# Reading substitutions in an antibody against the ribonuclease P protein component

The antibody Fv covered a patch of the ribonuclease P protein component where helices, strands and loops met. Leucines, prolines and a tyrosine offered nonpolar surface there, interspersed with glutamines, aspartates and exposed backbone.

Target sequence: MLPIQHRMRTSSQFSTAFRSGTRSGRRNLVVYTAQKPGNTTRIGFIVSKAVGNAVTRNRVKRRLRELAAATVSTYPQGLYIAVRALPASAGTNWEELRADYRGALESSLKKLDRQDQRCNVENREGGDYEPSSM

Starting antibody: VH: QVQLVQSGAEVKKPGSSVKVSCKASGGFARLQTVHWVRQAPGQGLEWMGGILMANLDTDYNQRFKGRVTITADESTSTAYMELSSLRSEDTAVYYCARFRIQIAERRFESYWGQGTLVTVSS VL: DIVMTQTPLSLSVTPGQPASISCRSSQSLMFFKDLDSLHWYLQKPGQSPQLLIYFASKRFSGVPDRFSGSGSGTDFTLKISRVEAEDVGVYYCMQYVKYMVTFGQGTKLEIK

Computed backbone of the complex, before any changes:
Amino acid sequence: MLPIQHRMRTSSQFSTAFRSGTRSGRRNLVVYTAQKPGNTTRIGFIVSKAVGNAVTRNRVKRRLRELAAATVSTYPQGLYIAVRALPASAGTNWEELRADYRGALESSLKKLDRQDQRCNVENREGGDYEPSSM
Amino acid sequence: QVQLVQSGAEVKKPGSSVKVSCKASGGFARLQTVHWVRQAPGQGLEWMGGILMANLDTDYNQRFKGRVTITADESTSTAYMELSSLRSEDTAVYYCARFRIQIAERRFESYWGQGTLVTVSS
Amino acid sequence: DIVMTQTPLSLSVTPGQPASISCRSSQSLMFFKDLDSLHWYLQKPGQSPQLLIYFASKRFSGVPDRFSGSGSGTDFTLKISRVEAEDVGVYYCMQYVKYMVTFGQGTKLEIK
């Protein structure tokens, strides 16, 4: 279970992740990650009515909180992370949800690292990135 | 290559202020912090404070509380350190340094300017 | 405040011989699980500090493999397996936990 000190509680915390962070999507979810220096890592979840009824939304949120507990063990400080559940998450199995969460989180963190490589960001126009360079 | 270029040497009188600039040739990225570190003749490195480029939040060494102000101008890719109420013991080389943590790669990067000599004498 | 203590403060080493520098912090420097925010710099005479080792044990790009770092928590060591003339200067440990900085006092390395 995700400890309360590691949960996002305010709209400002969510806004930080959306506005300042990077995002990565998978079939079941989207992960947003922002750096927040000097602060405890906080993870928040957005599970809208598009995912399903209240029972379904609560089940999805509970599964995501379980996955997030491992994240805060690894990254106890310095990150604000928002996880948006997509409609497909209502019917997905545990293994697929876990793979999407871990993959989206890893990809979002890699994008965060690359976001600051300004000296090389615009050296290519039209040449498209190589998928393996992501 | 990223280069940090600082403003030139200055000679100041006690009681005045100095403002040192630090320009990044490739610009500053959001996750970078810029730090100011001084070194008096024959002495070690002393951190003065830093600024996070993402939101311009600052932190200062308590020793300099009230005398140092760190700012940045994103449009010109320049950070500034202003030290007020100068004394002879403020004679030092002042460095700017860019620090960056890469979370996924678990890397730390550090690049330093050439230093700016500030001499305080009557 | 985190206090960083280096020992020794001065070293005189015959070329080709090893050197070892210790750095202790008053608090744990754990940044992430298994990642300590302790970094080593060399300041050569007349130059700006240059990064050697980051996160306790990782060599920065272009740093020779004769430099190595170890330790965790509060106790850290920089080793030079064979000292060369170009290694002369002052070595500093630096903590960078929560984006605030403390340097050790420095260790001056000289060639005998």

All structures and binding outcomes described here were computational predictions, and none was measured. H: and L: mark the antibody's heavy and light chains, each numbered sequentially, while unprefixed residues belong to the target. Each mutant was compared with the parent, meaning the best design up to that point.

## H:A29S + L:F32Q

Predicted binding was weaker with H:A29S + L:F32Q. In CDR-H1, the serine kept alanine's contact with Asp116 and added a hydrogen bond to its backbone. In CDR-L1, glutamine lay against Tyr75 as phenylalanine had. However, the antibody shifted and H:Leu31 lost its backbone hydrogen bond to Asp116, possibly offsetting the gain.

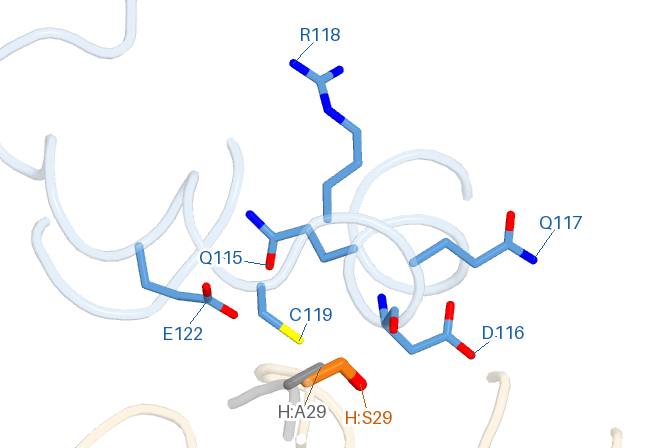
H:A29S beside Asp116, with the old side chain gray, the new one orange and target residues blue. Dashes in these pictures mark polar contacts in a single prediction; the text goes by what most predictions agree on, which may be fewer bonds.

## H:I103M + L:K33L

H:I103M + L:K33L made predicted binding far weaker. H:Ile103 in CDR-H3 had nestled among Gln35, Tyr75, Leu79 and Leu109, while L:Lys33 had paired backbones with Thr74. The mutant could not be placed reliably. Flexible methionine may have fitted less well than branched isoleucine, although either substitution could have been responsible.

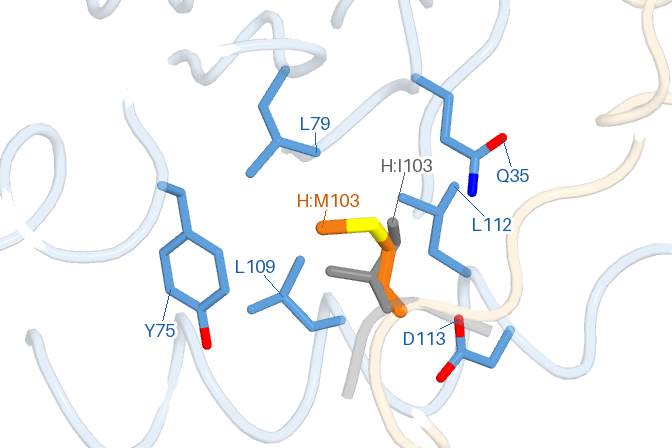
H:I103M among Gln35, Tyr75, Leu79 and Leu109.

## H:R30G + H:R100L + L:F32M

The mutant H:R30G + H:R100L + L:F32M was predicted to bind much more weakly. In the parent, H:Arg30 bonded through its backbone to Asp116, H:Arg100 bonded to the backbones of Asp113 and Asp116, and L:Phe32 touched Tyr75. No dependable complex emerged, plausibly because two positive charges had been removed near target aspartates.

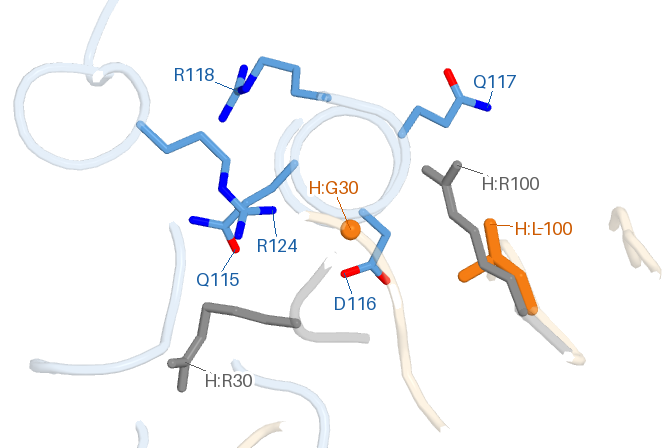
H:R30G + H:R100L near Gln115 and Asp116, with the old binder overlaid on the new pose.

## H:A29Y + L:F32L + L:Y99R

Computed binding fell sharply with H:A29Y + L:F32L + L:Y99R. The original residues had rested on Asp116, Tyr75 and Pro37 respectively, and L:Tyr99 in CDR-L3 had also hydrogen-bonded to Gln35. The new arrangement was too uncertain to separate the effects of added bulk, added charge and lost rings.

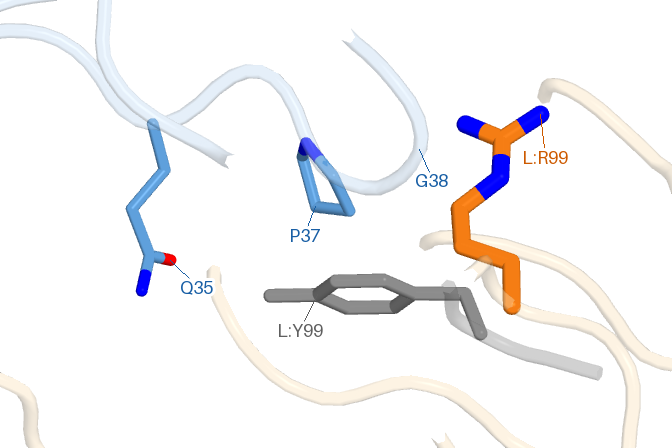
L:Y99R beside Gln35, Pro37 and Gly38.

## H:L31Q + L:K98T

Predicted binding was stronger with H:L31Q + L:K98T, and this mutant became the parent. H:Gln31 retained leucine's packing against Gln35 and Leu112, left Asp116, and formed hydrogen bonds to Gln115 and the Ser20 backbone. As the antibody shifted, H:Arg30 reached Arg19 and Gln115. L:Thr98 only grazed Gly38, whereas lysine had contacted Gly38 and Gln77. The glutamine amide probably suited this partly polar site, though it was not tested alone.

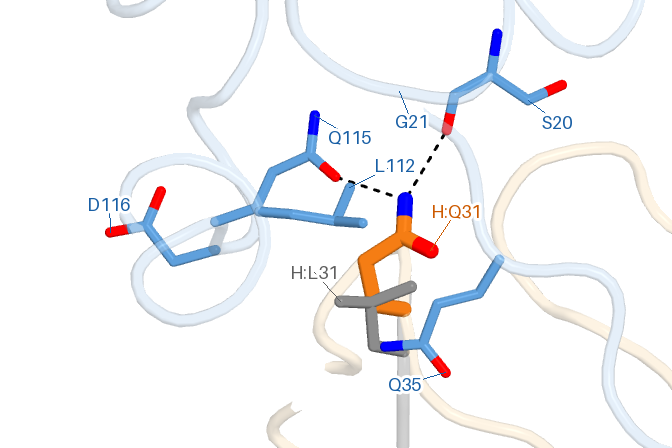
H:L31Q among Ser20, Gln35, Leu112 and Gln115.

## H:F28L + H:I103W

H:F28L + H:I103W weakened predicted binding. H:Leu28 gave up a marginal contact with Gln117. Tryptophan kept isoleucine's partners and added Gly78, Leu112 and a hydrogen bond to Gln35. Yet the antibody moved, breaking backbone hydrogen bonds from H:Ile101 to Gln35 and from L:Phe31 to Gln77. The large ring may have gained its contacts at its neighbors' expense.

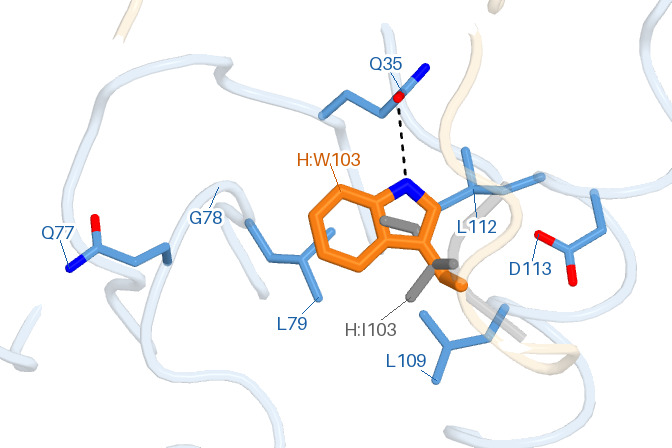
H:I103W among Gln35, Gly78, Leu79, Leu109 and Leu112.

## H:R100K + L:Y96F

With H:R100K + L:Y96F, modelled binding was far weaker. Lysine lost arginine's hydrogen bond to the Asp113 backbone, and in the shifted complex H:Arg30 and H:Gln31 lost contacts with Gln115. L:Phe96 still met Pro37, as tyrosine had. This suggested that positive charge alone could not replace arginine's longer reach and multiple hydrogen-bond donors.

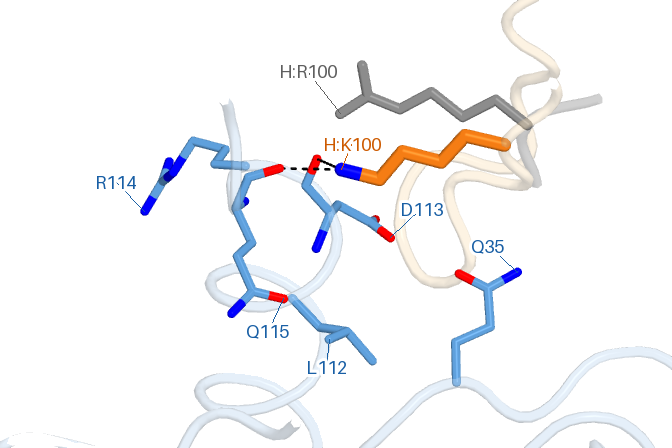
H:R100K near Gln35, Leu112 and Asp113.

## H:Q102F + L:F32Q + L:T98K

H:Q102F + L:F32Q + L:T98K strengthened predicted binding, and all three were carried forward. H:Phe102 stayed against Asp113, L:Gln32 stayed against Tyr75, and the restored L:Lys98 brushed Gly38 and Gln77. Neighboring light-chain contacts with Gln77 and Thr74 were lost, so the contacts did not explain the improvement. L:F32Q had earlier appeared in a less favorable mutant, illustrating why a combination's result cannot be assigned to each member.

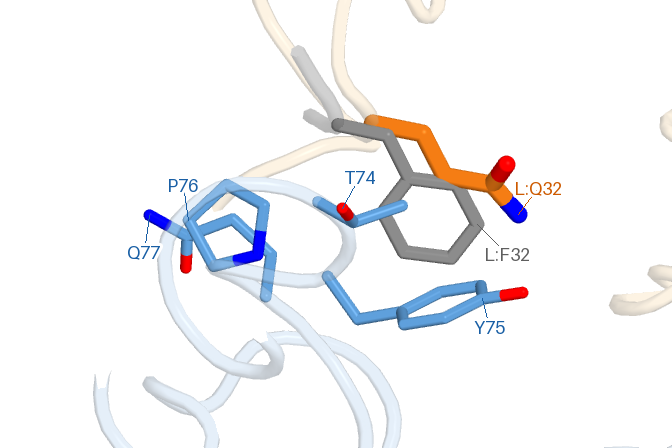
L:F32Q beside Thr74, Tyr75 and Pro76.

## H:F28L + L:Q32L + L:Y96R

Much weaker predicted binding followed H:F28L + L:Q32L + L:Y96R. H:Leu28 remained peripheral, and the light-chain replacements preserved contacts with Tyr75 and Pro37. The losses lay elsewhere: H:Arg30 no longer packed against Gln115, H:Ile103 against Leu109, or L:Phe31 against Gln77. The harm therefore seemed indirect.

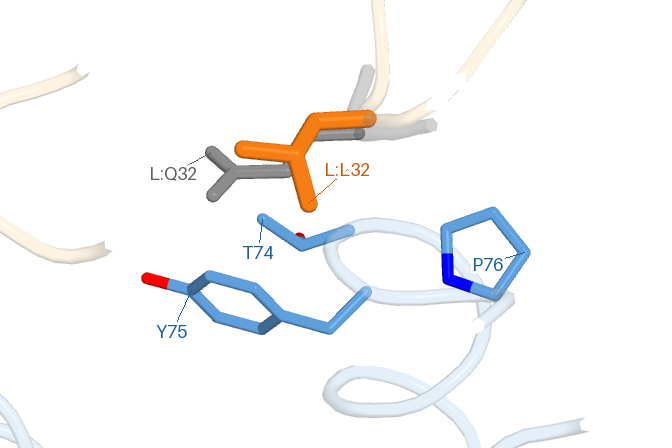
L:Q32L beside Thr74, Tyr75 and Pro76.

## H:L52V + H:R100K + H:F102I

For H:L52V + H:R100K + H:F102I, computed binding was far weaker. The parent had set H:Leu52 against Pro37 and H:Phe102 against Asp113, while H:Arg100 bonded to the Asp113 backbone and formed a salt bridge with Asp116. The mutant gave no trustworthy structure. Lysine again came under suspicion, although the two smaller hydrophobic side chains could also have contributed.

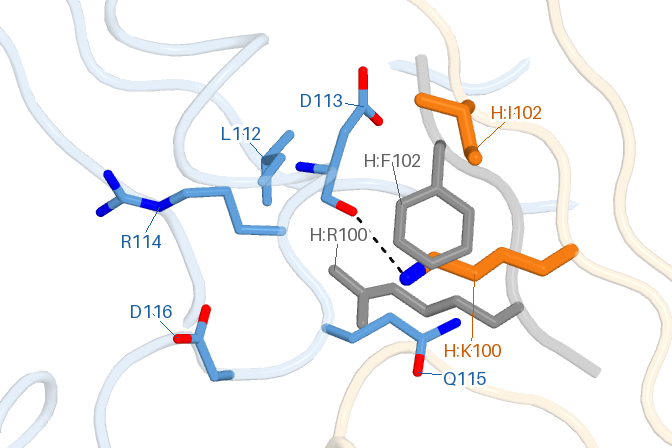
H:R100K + H:F102I near Asp113 and Asp116.

## H:I103L + L:M30L

H:I103L + L:M30L greatly weakened predicted binding. H:Leu103 kept Leu79, Leu109 and the backbone bond to Asp113 but lost Gln35 and Tyr75. L:Leu30 lost methionine's faint contacts with Pro76 and Gln77. Because leucine and isoleucine differ only in branching, the result hinted that shape mattered beyond hydrophobicity.

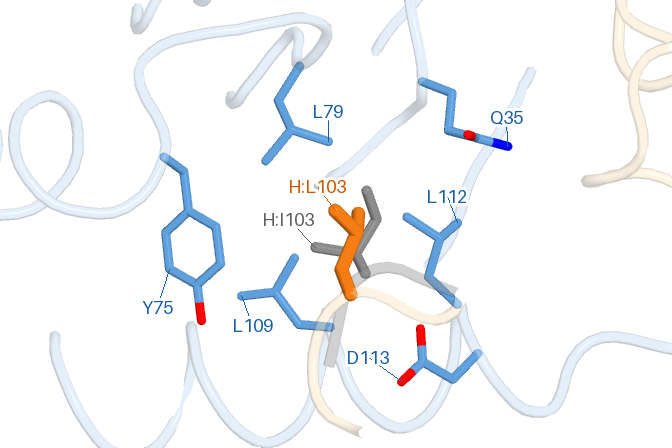
H:I103L among Gln35, Tyr75, Leu79 and Leu109.

## H:L52F + H:D59E + L:M100P

The mutant H:L52F + H:D59E + L:M100P was predicted to bind more strongly and became the parent. In CDR-H2, phenylalanine covered Gln35 as well as leucine's partner Pro37. Neither H:Glu59 nor L:Pro100 made a lasting target contact. Elsewhere, H:Arg30 gained a hydrogen bond to Gln115, and L:Tyr99 replaced L:Tyr96 against Pro37. The broader ring offered a likely explanation, though proline may also have shaped CDR-L3.

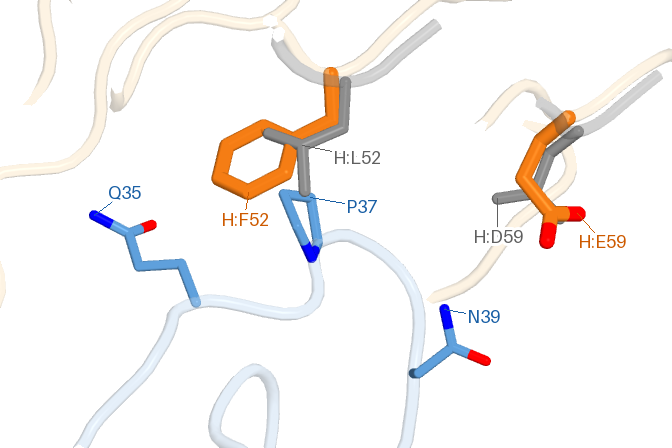
H:L52F + H:D59E near Gln35, Pro37 and Asn39.

## H:T33S + L:F31L

Predicted binding was essentially unchanged by H:T33S + L:F31L, so the parent was retained. Serine dropped threonine's slight contact with Pro37, and leucine took over phenylalanine's packing against Gln77. H:Ala104 lost Leu109 while L:Lys33 regained packing with Thr74, changes that may have balanced out.

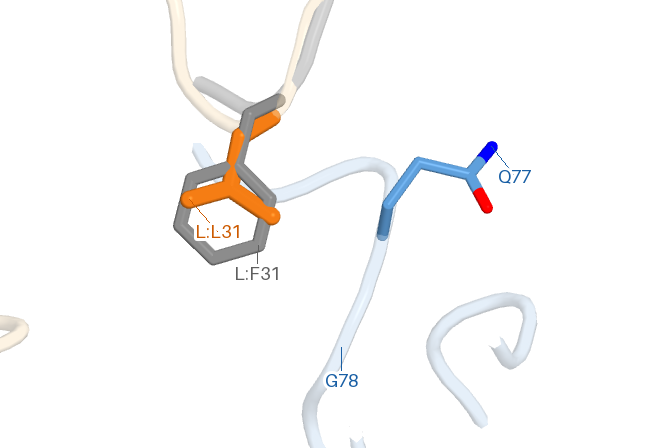
L:F31L beside Gln77 and Gly78.

## H:F102W + H:I103L + L:Y96R

Modelled binding was weaker with H:F102W + H:I103L + L:Y96R. Tryptophan added a hydrogen bond to the Asp113 backbone, but H:Leu103 again lacked the Tyr75 contact. L:Arg96, like the tyrosine before it, only skimmed Pro37. CDR-H1 also lost its bonds to the Arg19 and Ser20 backbones, and these losses apparently outweighed the gains.

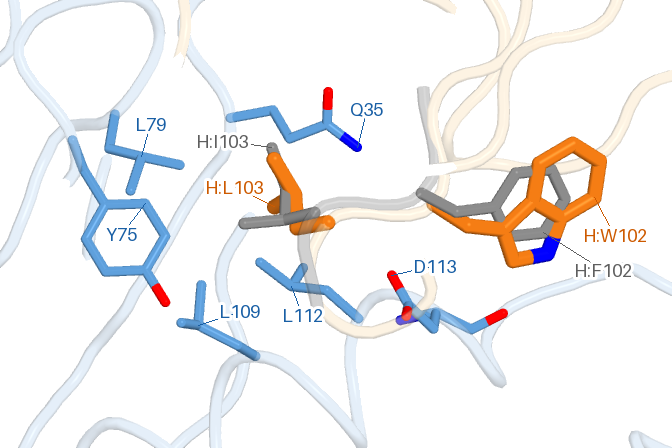
H:F102W + H:I103L near Tyr75, Leu79, Leu109 and Asp113.

## H:I101Y + L:F31H

H:I101Y + L:F31H left predicted binding about the same and was not carried forward. H:Tyr101 kept the hydrogen bond to Gln35, presumably because it came from the antibody's backbone. Histidine lay against Gln77 as phenylalanine and leucine had, suggesting a tolerant site.

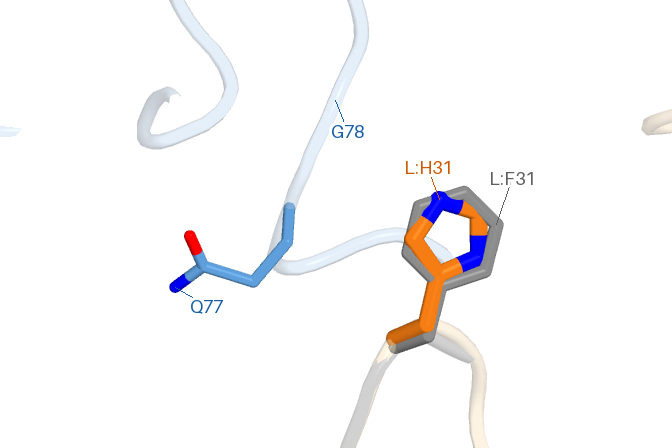
L:F31H beside Gln77 and Gly78.

## H:A29K + H:I101L + L:Y99A

Computed binding held steady with H:A29K + H:I101L + L:Y99A, and the parent stayed. H:Lys29 still touched Asp116, and H:Leu101 still bonded to Gln35. L:Ala99 lost tyrosine's packing against Pro37 and Gly38 but preserved the backbone pairing with Gly38. A new hydrogen bond from H:Glu59 to Asn39 may have helped compensate.

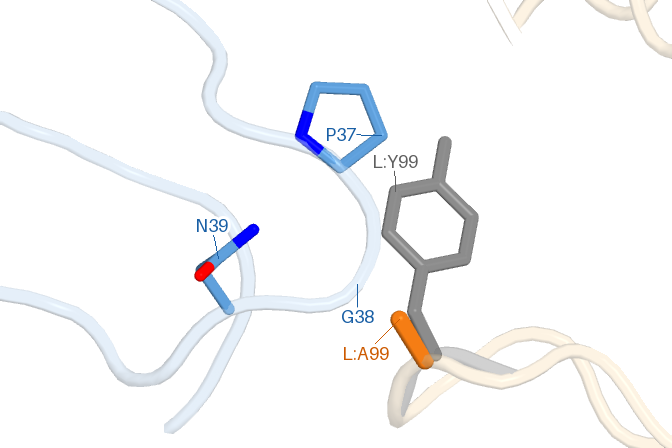
L:Y99A beside Pro37, Gly38 and Asn39.

## H:L31Q + H:L52F + H:D59E + H:Q102F + L:F32Q + L:M100P

The best design overall carried these six substitutions. Its predicted binding was far stronger than the starting antibody's, and its interface was modelled with confidence.

Final antibody: VH: QVQLVQSGAEVKKPGSSVKVSCKASGGFARQQTVHWVRQAPGQGLEWMGGIFMANLDTEYNQRFKGRVTITADESTSTAYMELSSLRSEDTAVYYCARFRIFIAERRFESYWGQGTLVTVSS VL: DIVMTQTPLSLSVTPGQPASISCRSSQSLMFQKDLDSLHWYLQKPGQSPQLLIYFASKRFSGVPDRFSGSGSGTDFTLKISRVEAEDVGVYYCMQYVKYPVTFGQGTKLEIK

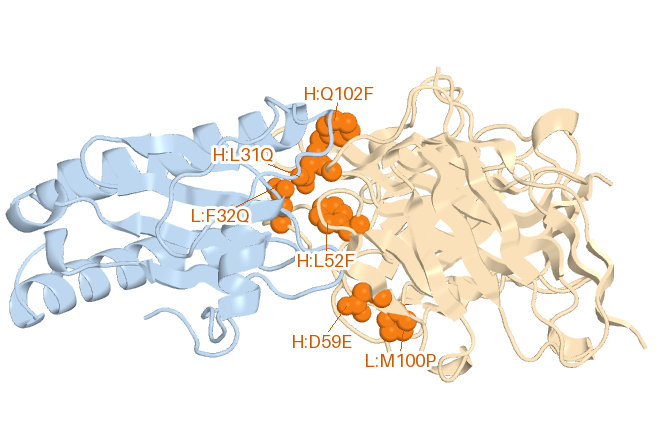
The whole final complex, with the target pale blue, the binder pale orange and side chains differing from the start as orange spheres.

## What the predictions favored

The predictions favored a CDR-H3 with isoleucine at H:103, fitted among Gln35, Tyr75, Leu79 and Leu109, and arginine at H:100, engaging target backbone and Asp116. The backbone from H:Ile103 to H:Glu105 held Asp113.

Around this core, they favored H:Arg30 and a polar H:Gln31 bonding to Arg19, Ser20 and Gln115, with phenylalanines at H:52 over Gln35 and Pro37 and at H:102 against Asp113. The light chain added backbone bonds to Thr74 and Gly38. Side-chain identity seemed less important at H:101 and L:31, and L:99 tolerated alanine.

The predictions argued against methionine, leucine or tryptophan at H:103, lysine or leucine at H:100, and more tentatively arginine at L:96 or leucine at H:28 and L:32. Since substitutions always came in groups, these preferences remained inferences. They also argued against gaining a local contact at the cost of the surrounding backbone hydrogen bonds.